Interviewer: The target is a CENP-V/GFA domain-containing protein from Pseudomonadota: MNYKGSCHCGRVAFEVEGEIGEALACNCSICQRKGSLLWFVPREKFHLLTPEDAASSYMFNKHAIKHRFCPVCGMHPYGEGTDPKGNAMAAINIRCIEGIELSAIPVRHYDGRAL

The starting nanobody, numbered sequentially along its chain, is: EVQLVESGGGVVQPGGSLRLSCAASGFTFSRYDMHWVRQAPGKGPEWVSSILIIIRKILYADSVKGRFTISRDNSKNTLYLQMNSLRPEDTALYYCARTPPDPLTPPGSEIEYDYSSQGTLVTVSS

This is the structural model for those sequences.
């Protein structure tokens, strides 16, 4: 499947290829505030449709996801990082994908508060 | 007191097999990412393998893929590395390490482990 998504105002927009099998919901401090439903794909399956500098970045742990957000509307469409092999990866907030039924996608909840 | 205690090292001929164990205590083992790292004489640390719990992935360095198998038994708080088809270049001090769980990491050479075991020596020679 090829999906399109964006922040609310459209300033940060993307395409992504793949199958959404399940999404991750983490209750750690940043994820609890964002409410993101994350889908992880190799970076080569993810393509920005808008300039990369249209989004701003937040990173509070240099060994974690670089959170990309729209500075105009405040949405968090995607994040980026790597795996231990060094392969580039994207974390897609499926709440920003157009035309999908979120309630039909299984969600795995991860309890990040204990750490 | 977080503790990681490894065992199973030794001397083995090329083509042989060894199974390393890493017993964990002092933390909720099932909630951490676990890694094997090795350091050959005179060289820096080399990432070998990881189990990432959030994205449910097991990853191997290219140098060991197909020969080594990482696994964990959460009921025994133990991490394992099954090493088959061993070669002289696999000779190293092997240690296990943990990180807080993260869906993404830096590359293995840049991972900062919050706790590591002391290591067990594996020597592959005839």
């Amino acid at each position: 499947m090829n999906y399109k998504g964006s922040c609310h105002c459209g300033r940060v927009a993307f395409e992504v290829e793949g199958e959404i099998g399940e999404a991750l919901a983490c209750n750690c401090s940043i994820c609890q505030r964002k409410g993101s439903l994350l889908w992880f794909v190799p970076r080569e399956k993810f393509h920005l449709l808008t300039p990369e500098d249209a989004a701003s970045s937040y990173m509070f742990n240099k060994h974690a996801i670089k959170h990309r957000f729209c500075p105009v509307c405040g949405m968090h469409p995607y994040g980026e990082g790597t795996d231990p092999k060094g392969n580039a990866m994207a974390a897609i907030n499926i709440r920003c994908i157009e035309g999908i039924e979120l309630s039909a996608i299984p969600v795995r909840h991860y309890d990040g508060r204990a750490l | 007191e977080v503790q990681l205690v490894e065992s199973g090292g030794g001397v083995v001929q090329p083509g042989g097999s060894l199974r390393l164990s890493c017993a964990a205590s002092g933390f909720t083992f099932s909630r951490y990412d676990m890694h094997w790292v090795r350091q050959a004489p005179g060289k820096g640390p080399e990432w070998v393998s990881s189990i990432l719990i959030i994205i449910r992935k097991i990853l191997y360095a290219d140098s060991v893929k197909g020969r080594f198998t990482i696994s964990r038994d959460n009921s025994k708080n133990t991490l394992y590395l099954q090493m088959n088809s061993l070669r002289p270049e696999d000779t190293a001090l092997y240690y296990c390490a943990r990180t807080p769980p993260d869906p993404l990491t830096p590359p293995g050479s840049e991972i900062e482990y919050d706790y590591s075991s002391q290591g067990t020596l594996v020597t592959v020679s005839s």

Designer: All structures and effects on binding here are computed, not measured.

Interviewer: What does Ser50→Tyr/Leu59→Val do to the binder?

Designer: It ranks far lower than the start, which remains the current lead. These positions flank CDR2, where Ser50 grazes target Pro84 and Leu59 rests against target Asp83, Pro84 and Lys85. The variant has no reliable placement, so crowding by tyrosine and lost reach with valine are only possibilities.

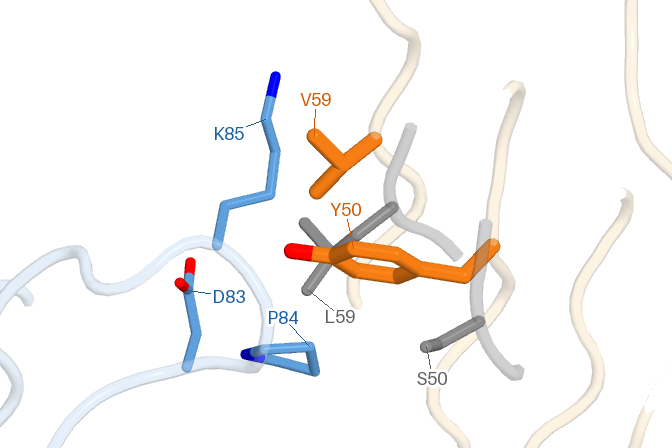
Ser50→Tyr/Leu59→Val is shown with old side chains gray, new ones orange, and target Asp83, Pro84 and Lys85 blue. These views use one predicted model apiece and draw its polar contacts as dashes; the text goes by what most predictions agree on, which may be fewer bonds.

Interviewer: What about Pro106→Gly/Glu112→Asp, in CDR3?

Designer: It ranks higher and becomes the current lead. Pro106 only skims target residues 82 to 84, whereas Gly106 forms a backbone-to-backbone hydrogen bond with target Thr82. Glycine's flexibility and free backbone NH may allow that pairing. Neither acid at binder position 112 makes steady contact here, though the two replacements cannot be separated.

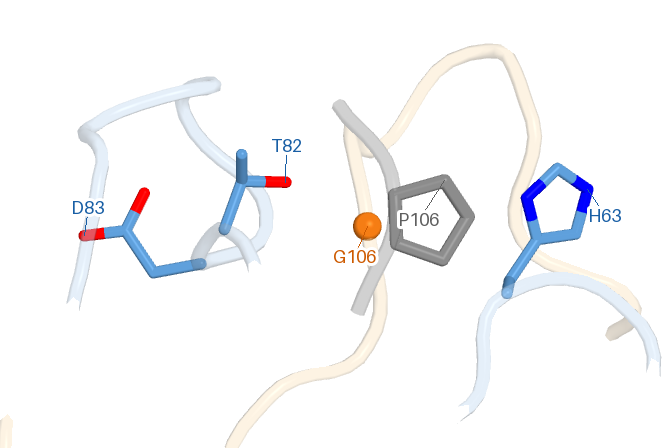
Pro106→Gly is shown with target His63, Thr82 and Asp83.

Interviewer: How does Ile54→Met/Ile111→Met fare?

Designer: It ranks about the same, so both isoleucines stay. In CDR2, Met54 keeps the contacts with target Leu24 and Tyr110, reaches target Cys26 and makes a backbone hydrogen bond to target Arg108. Met111 meets target Pro84 as isoleucine does. The longer, more flexible hydrophobic chains seem tolerated without net benefit.

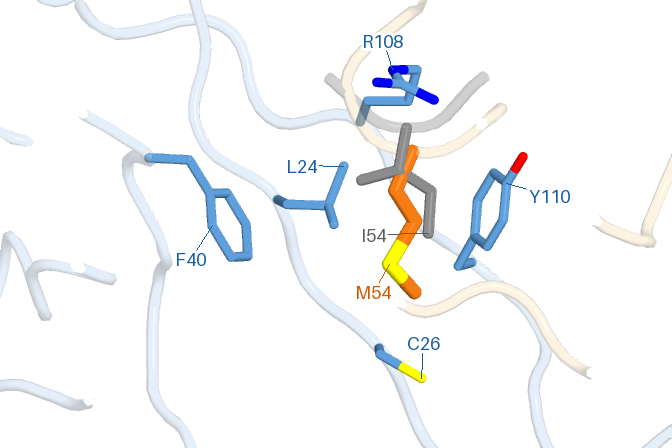
Ile54→Met is shown with target Leu24, Cys26, Phe40, Arg108 and Tyr110.

Interviewer: And Leu104→Ile?

Designer: This variant is predicted to bind more tightly and is carried forward. Leu104, in the middle of CDR3, sits against target Phe40, Ile65, Gly81, Thr82 and Met89. Isoleucine gives up Thr82 but adds the target's Glu80, Ala90 and Ala91. The two side chains are the same size, so branching nearer the backbone probably fits this largely hydrophobic patch better.

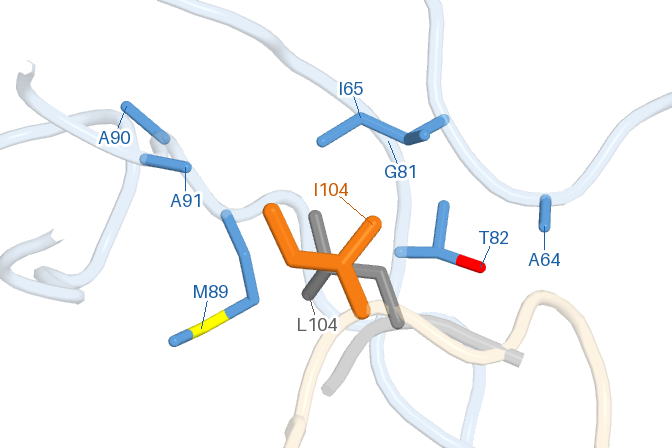
Leu104→Ile is shown with target Ile65, Gly81, Met89, Ala90 and Ala91.

Interviewer: What happens with Ser50→Ile/Gly106→Leu?

Designer: The pair is computed to be strongly unfavorable and is dropped. It enlarges two small binder residues, one beside target Pro84 and one bonded to the backbone of target Thr82. Crowding is plausible, but without a dependable pose the new contacts are unknown.

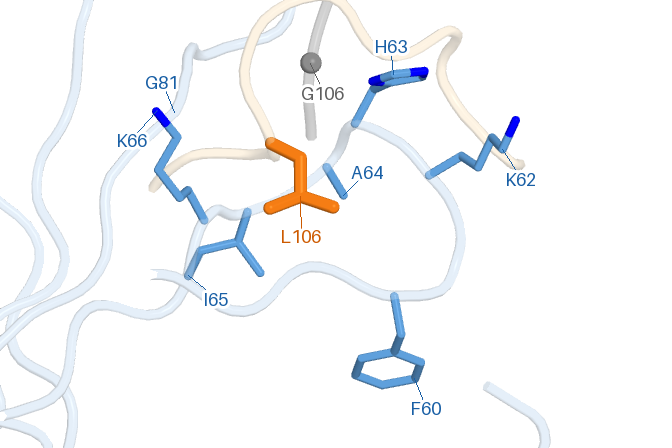
Gly106→Leu is laid onto the earlier design's pose, near target Lys62, His63, Ala64, Ile65 and Gly81.

Interviewer: How about Pro101→Ile?

Designer: It ranks lower, so proline stays. Isoleucine keeps this CDR3 position's contact with target Tyr110 and adds target Gly112. Elsewhere, binder Arg31 gains a salt bridge to target Asp111, but binder Tyr32 leaves target Tyr110 and binder Ile54 leaves target Phe40. Proline's rigid ring may help position the surrounding loops.

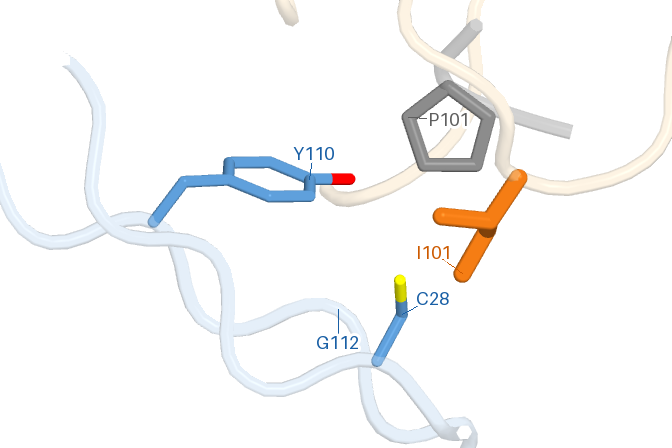
Pro101→Ile is shown with target Cys28, Tyr110 and Gly112, the old binder laid onto the new pose.

Interviewer: What comes of Asp102→Phe/Gly108→Arg?

Designer: It is predicted to bind more weakly, and neither replacement is kept. Asp102 lies against target Phe40, while phenylalanine meets target Cys26 instead. Gly108 bonds to the backbone of target Pro84, but arginine loses that bond and only brushes target Thr82. Either change could be responsible.

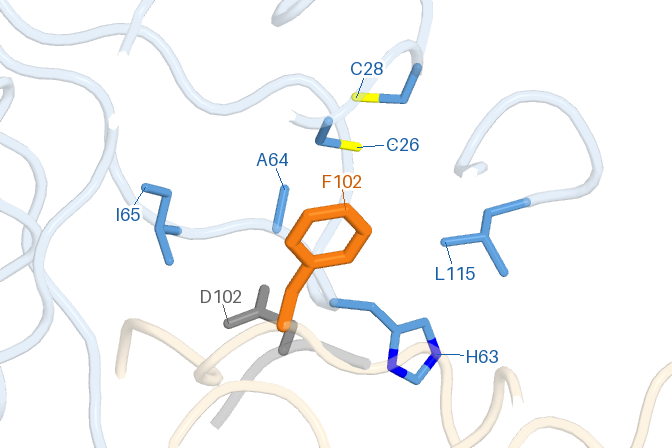
Asp102→Phe is shown with target Cys26, Cys28 and Ile65, the old binder laid onto the new pose.

Interviewer: And Thr105→Gln/Gly106→Tyr?

Designer: That ranks lower, leaving the current lead in place. Thr105 pairs with the backbone of target Thr82 and leans on target Pro84, and glutamine does neither. Tyr106 still bonds to Thr82 and gains the target's Asp83 and Pro84, but the binder shifts, and its Tyr32 and Pro100 lose target Tyr110. The added bulk may buy local contact at the expense of the wider fit.

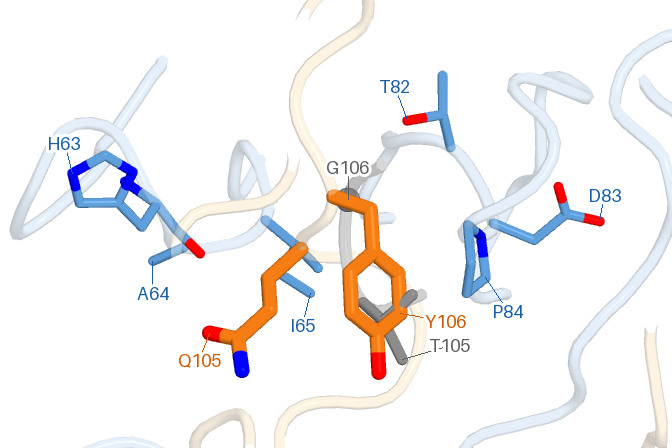
Thr105→Gln/Gly106→Tyr is shown with target His63, Ala64, Ile65, Thr82, Asp83 and Pro84.

Interviewer: Where does Arg31→Lys/Asp102→Tyr land?

Designer: It is computed to be favorable and becomes the current lead. Where aspartate meets only target Phe40, Tyr102 spans target Leu24, Leu38, Phe40 and Ile65. An aromatic ring should suit that nonpolar surface better than a charged group. In CDR1, Arg31 grazes target His109 and lysine has no steady partner. The contacts point toward tyrosine, though no variant isolates it.

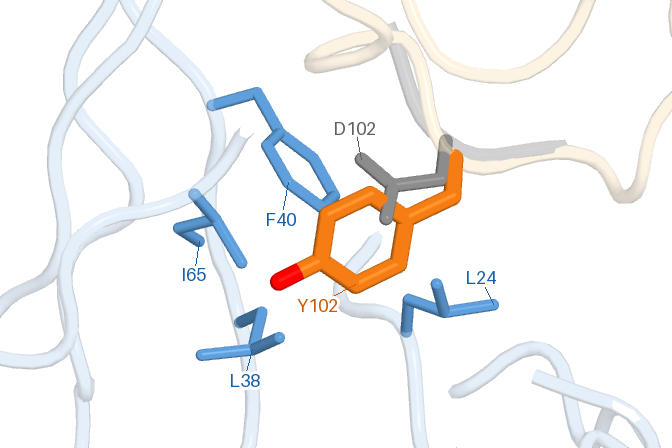
Asp102→Tyr is shown with target Leu24, Leu38, Phe40 and Ile65.

Interviewer: What does Pro103→Ile do?

Designer: It ranks far lower and is set aside. Pro103 rests on target Phe40, whereas isoleucine only skims target Asn61 and Ala64. The binder moves, and its Tyr102 loses target Leu24. Proline may hold the bend that presents its neighbors to the hydrophobic patch.

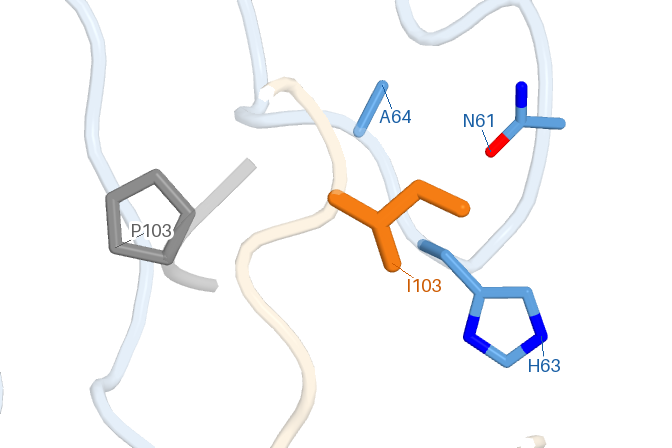
Pro103→Ile is shown with target Asn61, His63 and Ala64, the old binder laid onto the new pose.

Interviewer: How does Ser50→Tyr/Pro100→Trp compare?

Designer: It is predicted to bind much more weakly, so the current lead stands. Tyr50 goes beyond serine's light touch, contacting target Pro84 and Lys85 and hydrogen bonding to target Asp83. Pro100 touches target Tyr110 and Leu115, while tryptophan adds a hydrogen bond to the first and loses the second. The pose changes, and binder Trp47 and Leu59 lose target Pro84 and Asp83, respectively. The large rings seem to displace existing contacts.

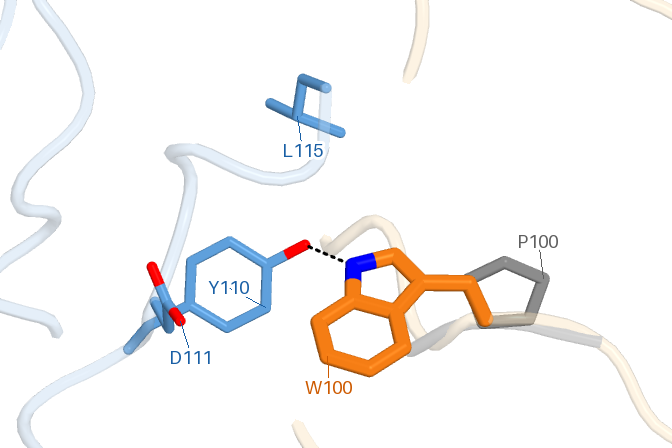
Pro100→Trp is shown with target Tyr110, Asp111 and Leu115, the old binder laid onto the new pose.

Interviewer: What about Tyr102→Gly/Gly108→Tyr?

Designer: It ranks far lower and is not kept. It removes the ring covering target Leu24, Leu38, Phe40 and Ile65, and adds bulk where glycine bonds to target Pro84. Both could hurt, but the modelled placement is too uncertain to show how.

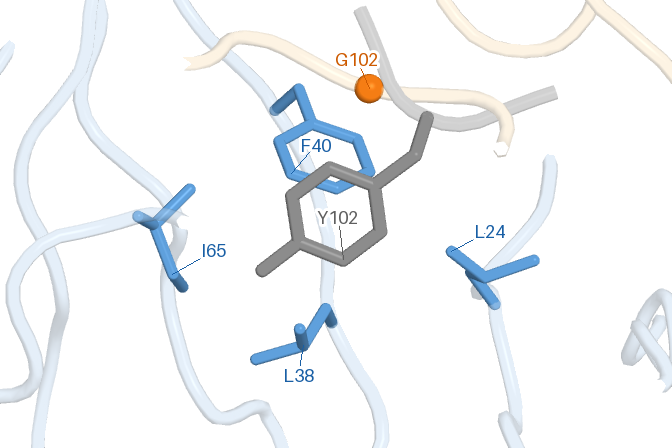
Tyr102→Gly is shown with target Leu24, Leu38, Phe40 and Ile65.

Interviewer: And Pro101→Tyr/Thr105→Tyr?

Designer: This pair is computed to be very unfavorable and is discarded. Tyr101 keeps target Tyr110 and trades target Arg108 for Asp111, Gly112 and Leu115. Tyr105 retains threonine's links to target Thr82 and Pro84 and adds Asp83. Those local contacts do not explain the drop. A shift of the binder might, since its Tyr32, Ile54 and Tyr102 lose target Tyr110, Phe40 and Ile65, respectively.

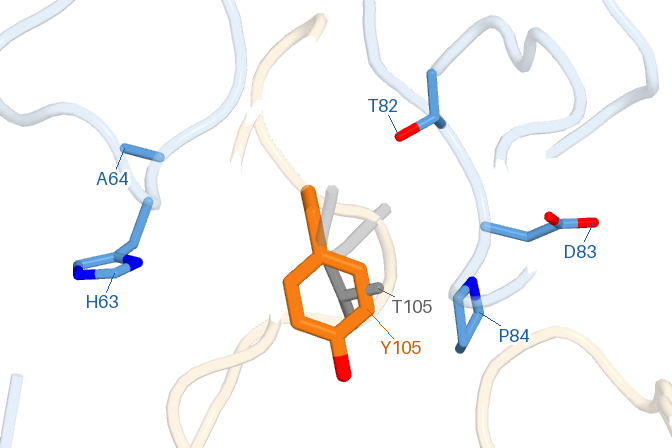
Thr105→Tyr is shown with target His63, Ala64, Thr82, Asp83 and Pro84.

Interviewer: What is the effect of His35→Trp/Pro103→Tyr?

Designer: The variant is predicted to bind far more weakly, so neither replacement stays. Just after CDR1, Trp35 meets target Pro84 more fully than histidine does. But Tyr103 loses proline's contact with target Phe40, and binder Ile104 comes away from target Phe40 and Ile65. That fits a shaping role for Pro103, although tryptophan may contribute.

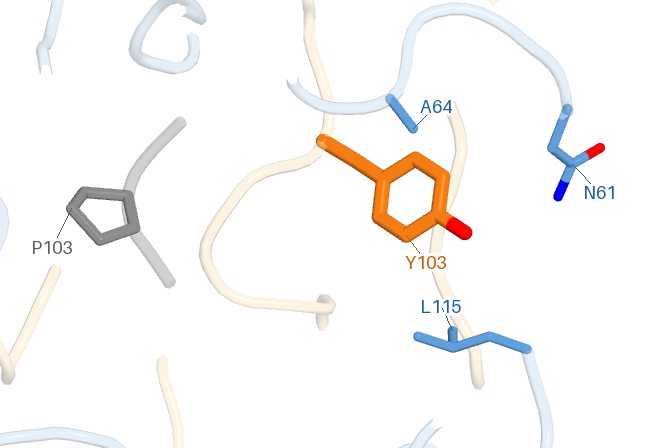
Pro103→Tyr is shown with target Asn61, Ala64 and Leu115, the old binder laid onto the new pose.

Interviewer: How does Ile104→His fare?

Designer: It ranks far lower, and isoleucine stays. Histidine leaves the patch around target Phe40, Ile65 and Met89 and merely brushes target His63. The binder shifts, and its Thr105 loses target Thr82 and Pro84. A flat, polar ring probably suits this site poorly.

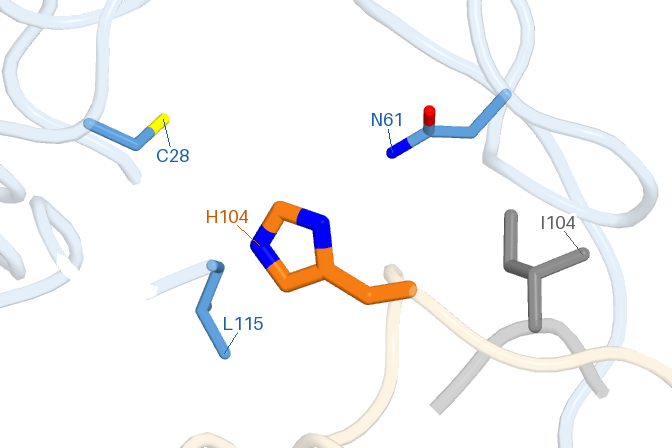
Ile104→His is shown with target Cys28, Asn61 and Leu115, the old binder laid onto the new pose.

Interviewer: And Tyr32→Trp?

Designer: Its rank is essentially unchanged, so tyrosine is retained. Either ring at this CDR1 position lies against target Tyr110, and the larger one finds no additional partner.

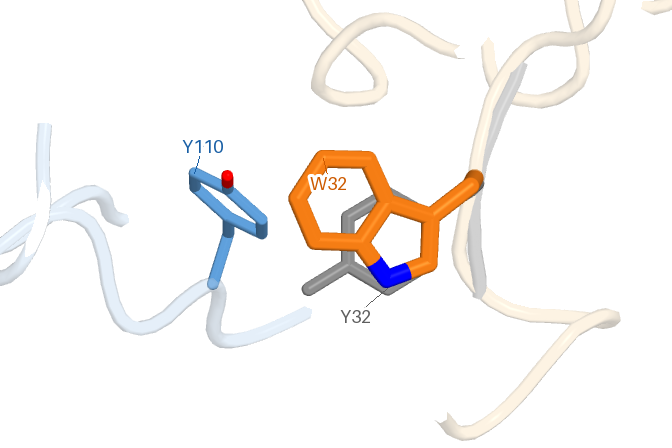
Tyr32→Trp is shown with target Tyr110.

Interviewer: Which design is best overall?

Designer: The one carrying Arg31→Lys/Asp102→Tyr/Leu104→Ile/Pro106→Gly/Glu112→Asp. It ranks far higher than the start, with moderate confidence in its predicted interface. Its sequence is: EVQLVESGGGVVQPGGSLRLSCAASGFTFSKYDMHWVRQAPGKGPEWVSSILIIIRKILYADSVKGRFTISRDNSKNTLYLQMNSLRPEDTALYYCARTPPYPITGPGSEIDYDYSSQGTLVTVSS

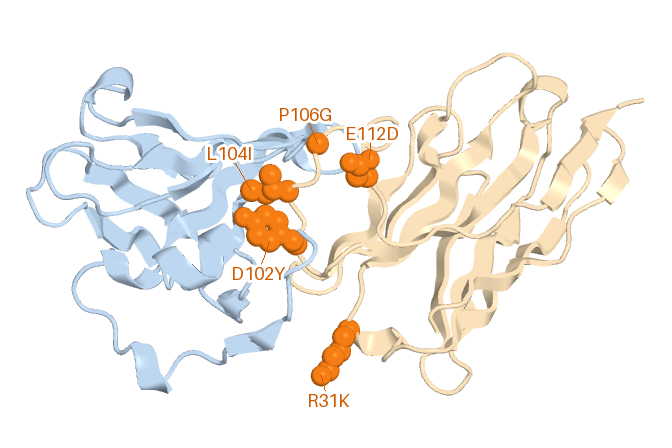
The whole final complex is shown with the target pale blue, the binder pale orange, and side chains that differ from the start as orange spheres.

Interviewer: What does this target want from a binder?

Designer: The predictions favor a CDR3 that covers the hydrophobic surface around target Phe40 and Ile65, with tyrosine at binder position 102, proline at 103 and isoleucine at 104. They also favor small residues just beyond, where binder Thr105 and Gly106 pair with the backbone of target Thr82, and binder Gly108 with that of target Pro84.

On one side, target Tyr110 is met by the binder's Pro100, Pro101 and an aromatic ring at 32. On the other, binder Trp47 and Leu59 lie along target residues 83 to 85, and binder Asp62 forms a salt bridge with target Lys85. Methionine appears tolerated at binder positions 54 and 111.

The predictions disfavor histidine at binder position 104 and replacing Pro101 or Pro103. Larger side chains at binder positions 50, 105, 106 and 108 also look risky, though that evidence comes only from paired replacements. Above all, the predictions favor keeping the overall fit, since every variant that shifts the pose ranks lower, even when it gains contacts.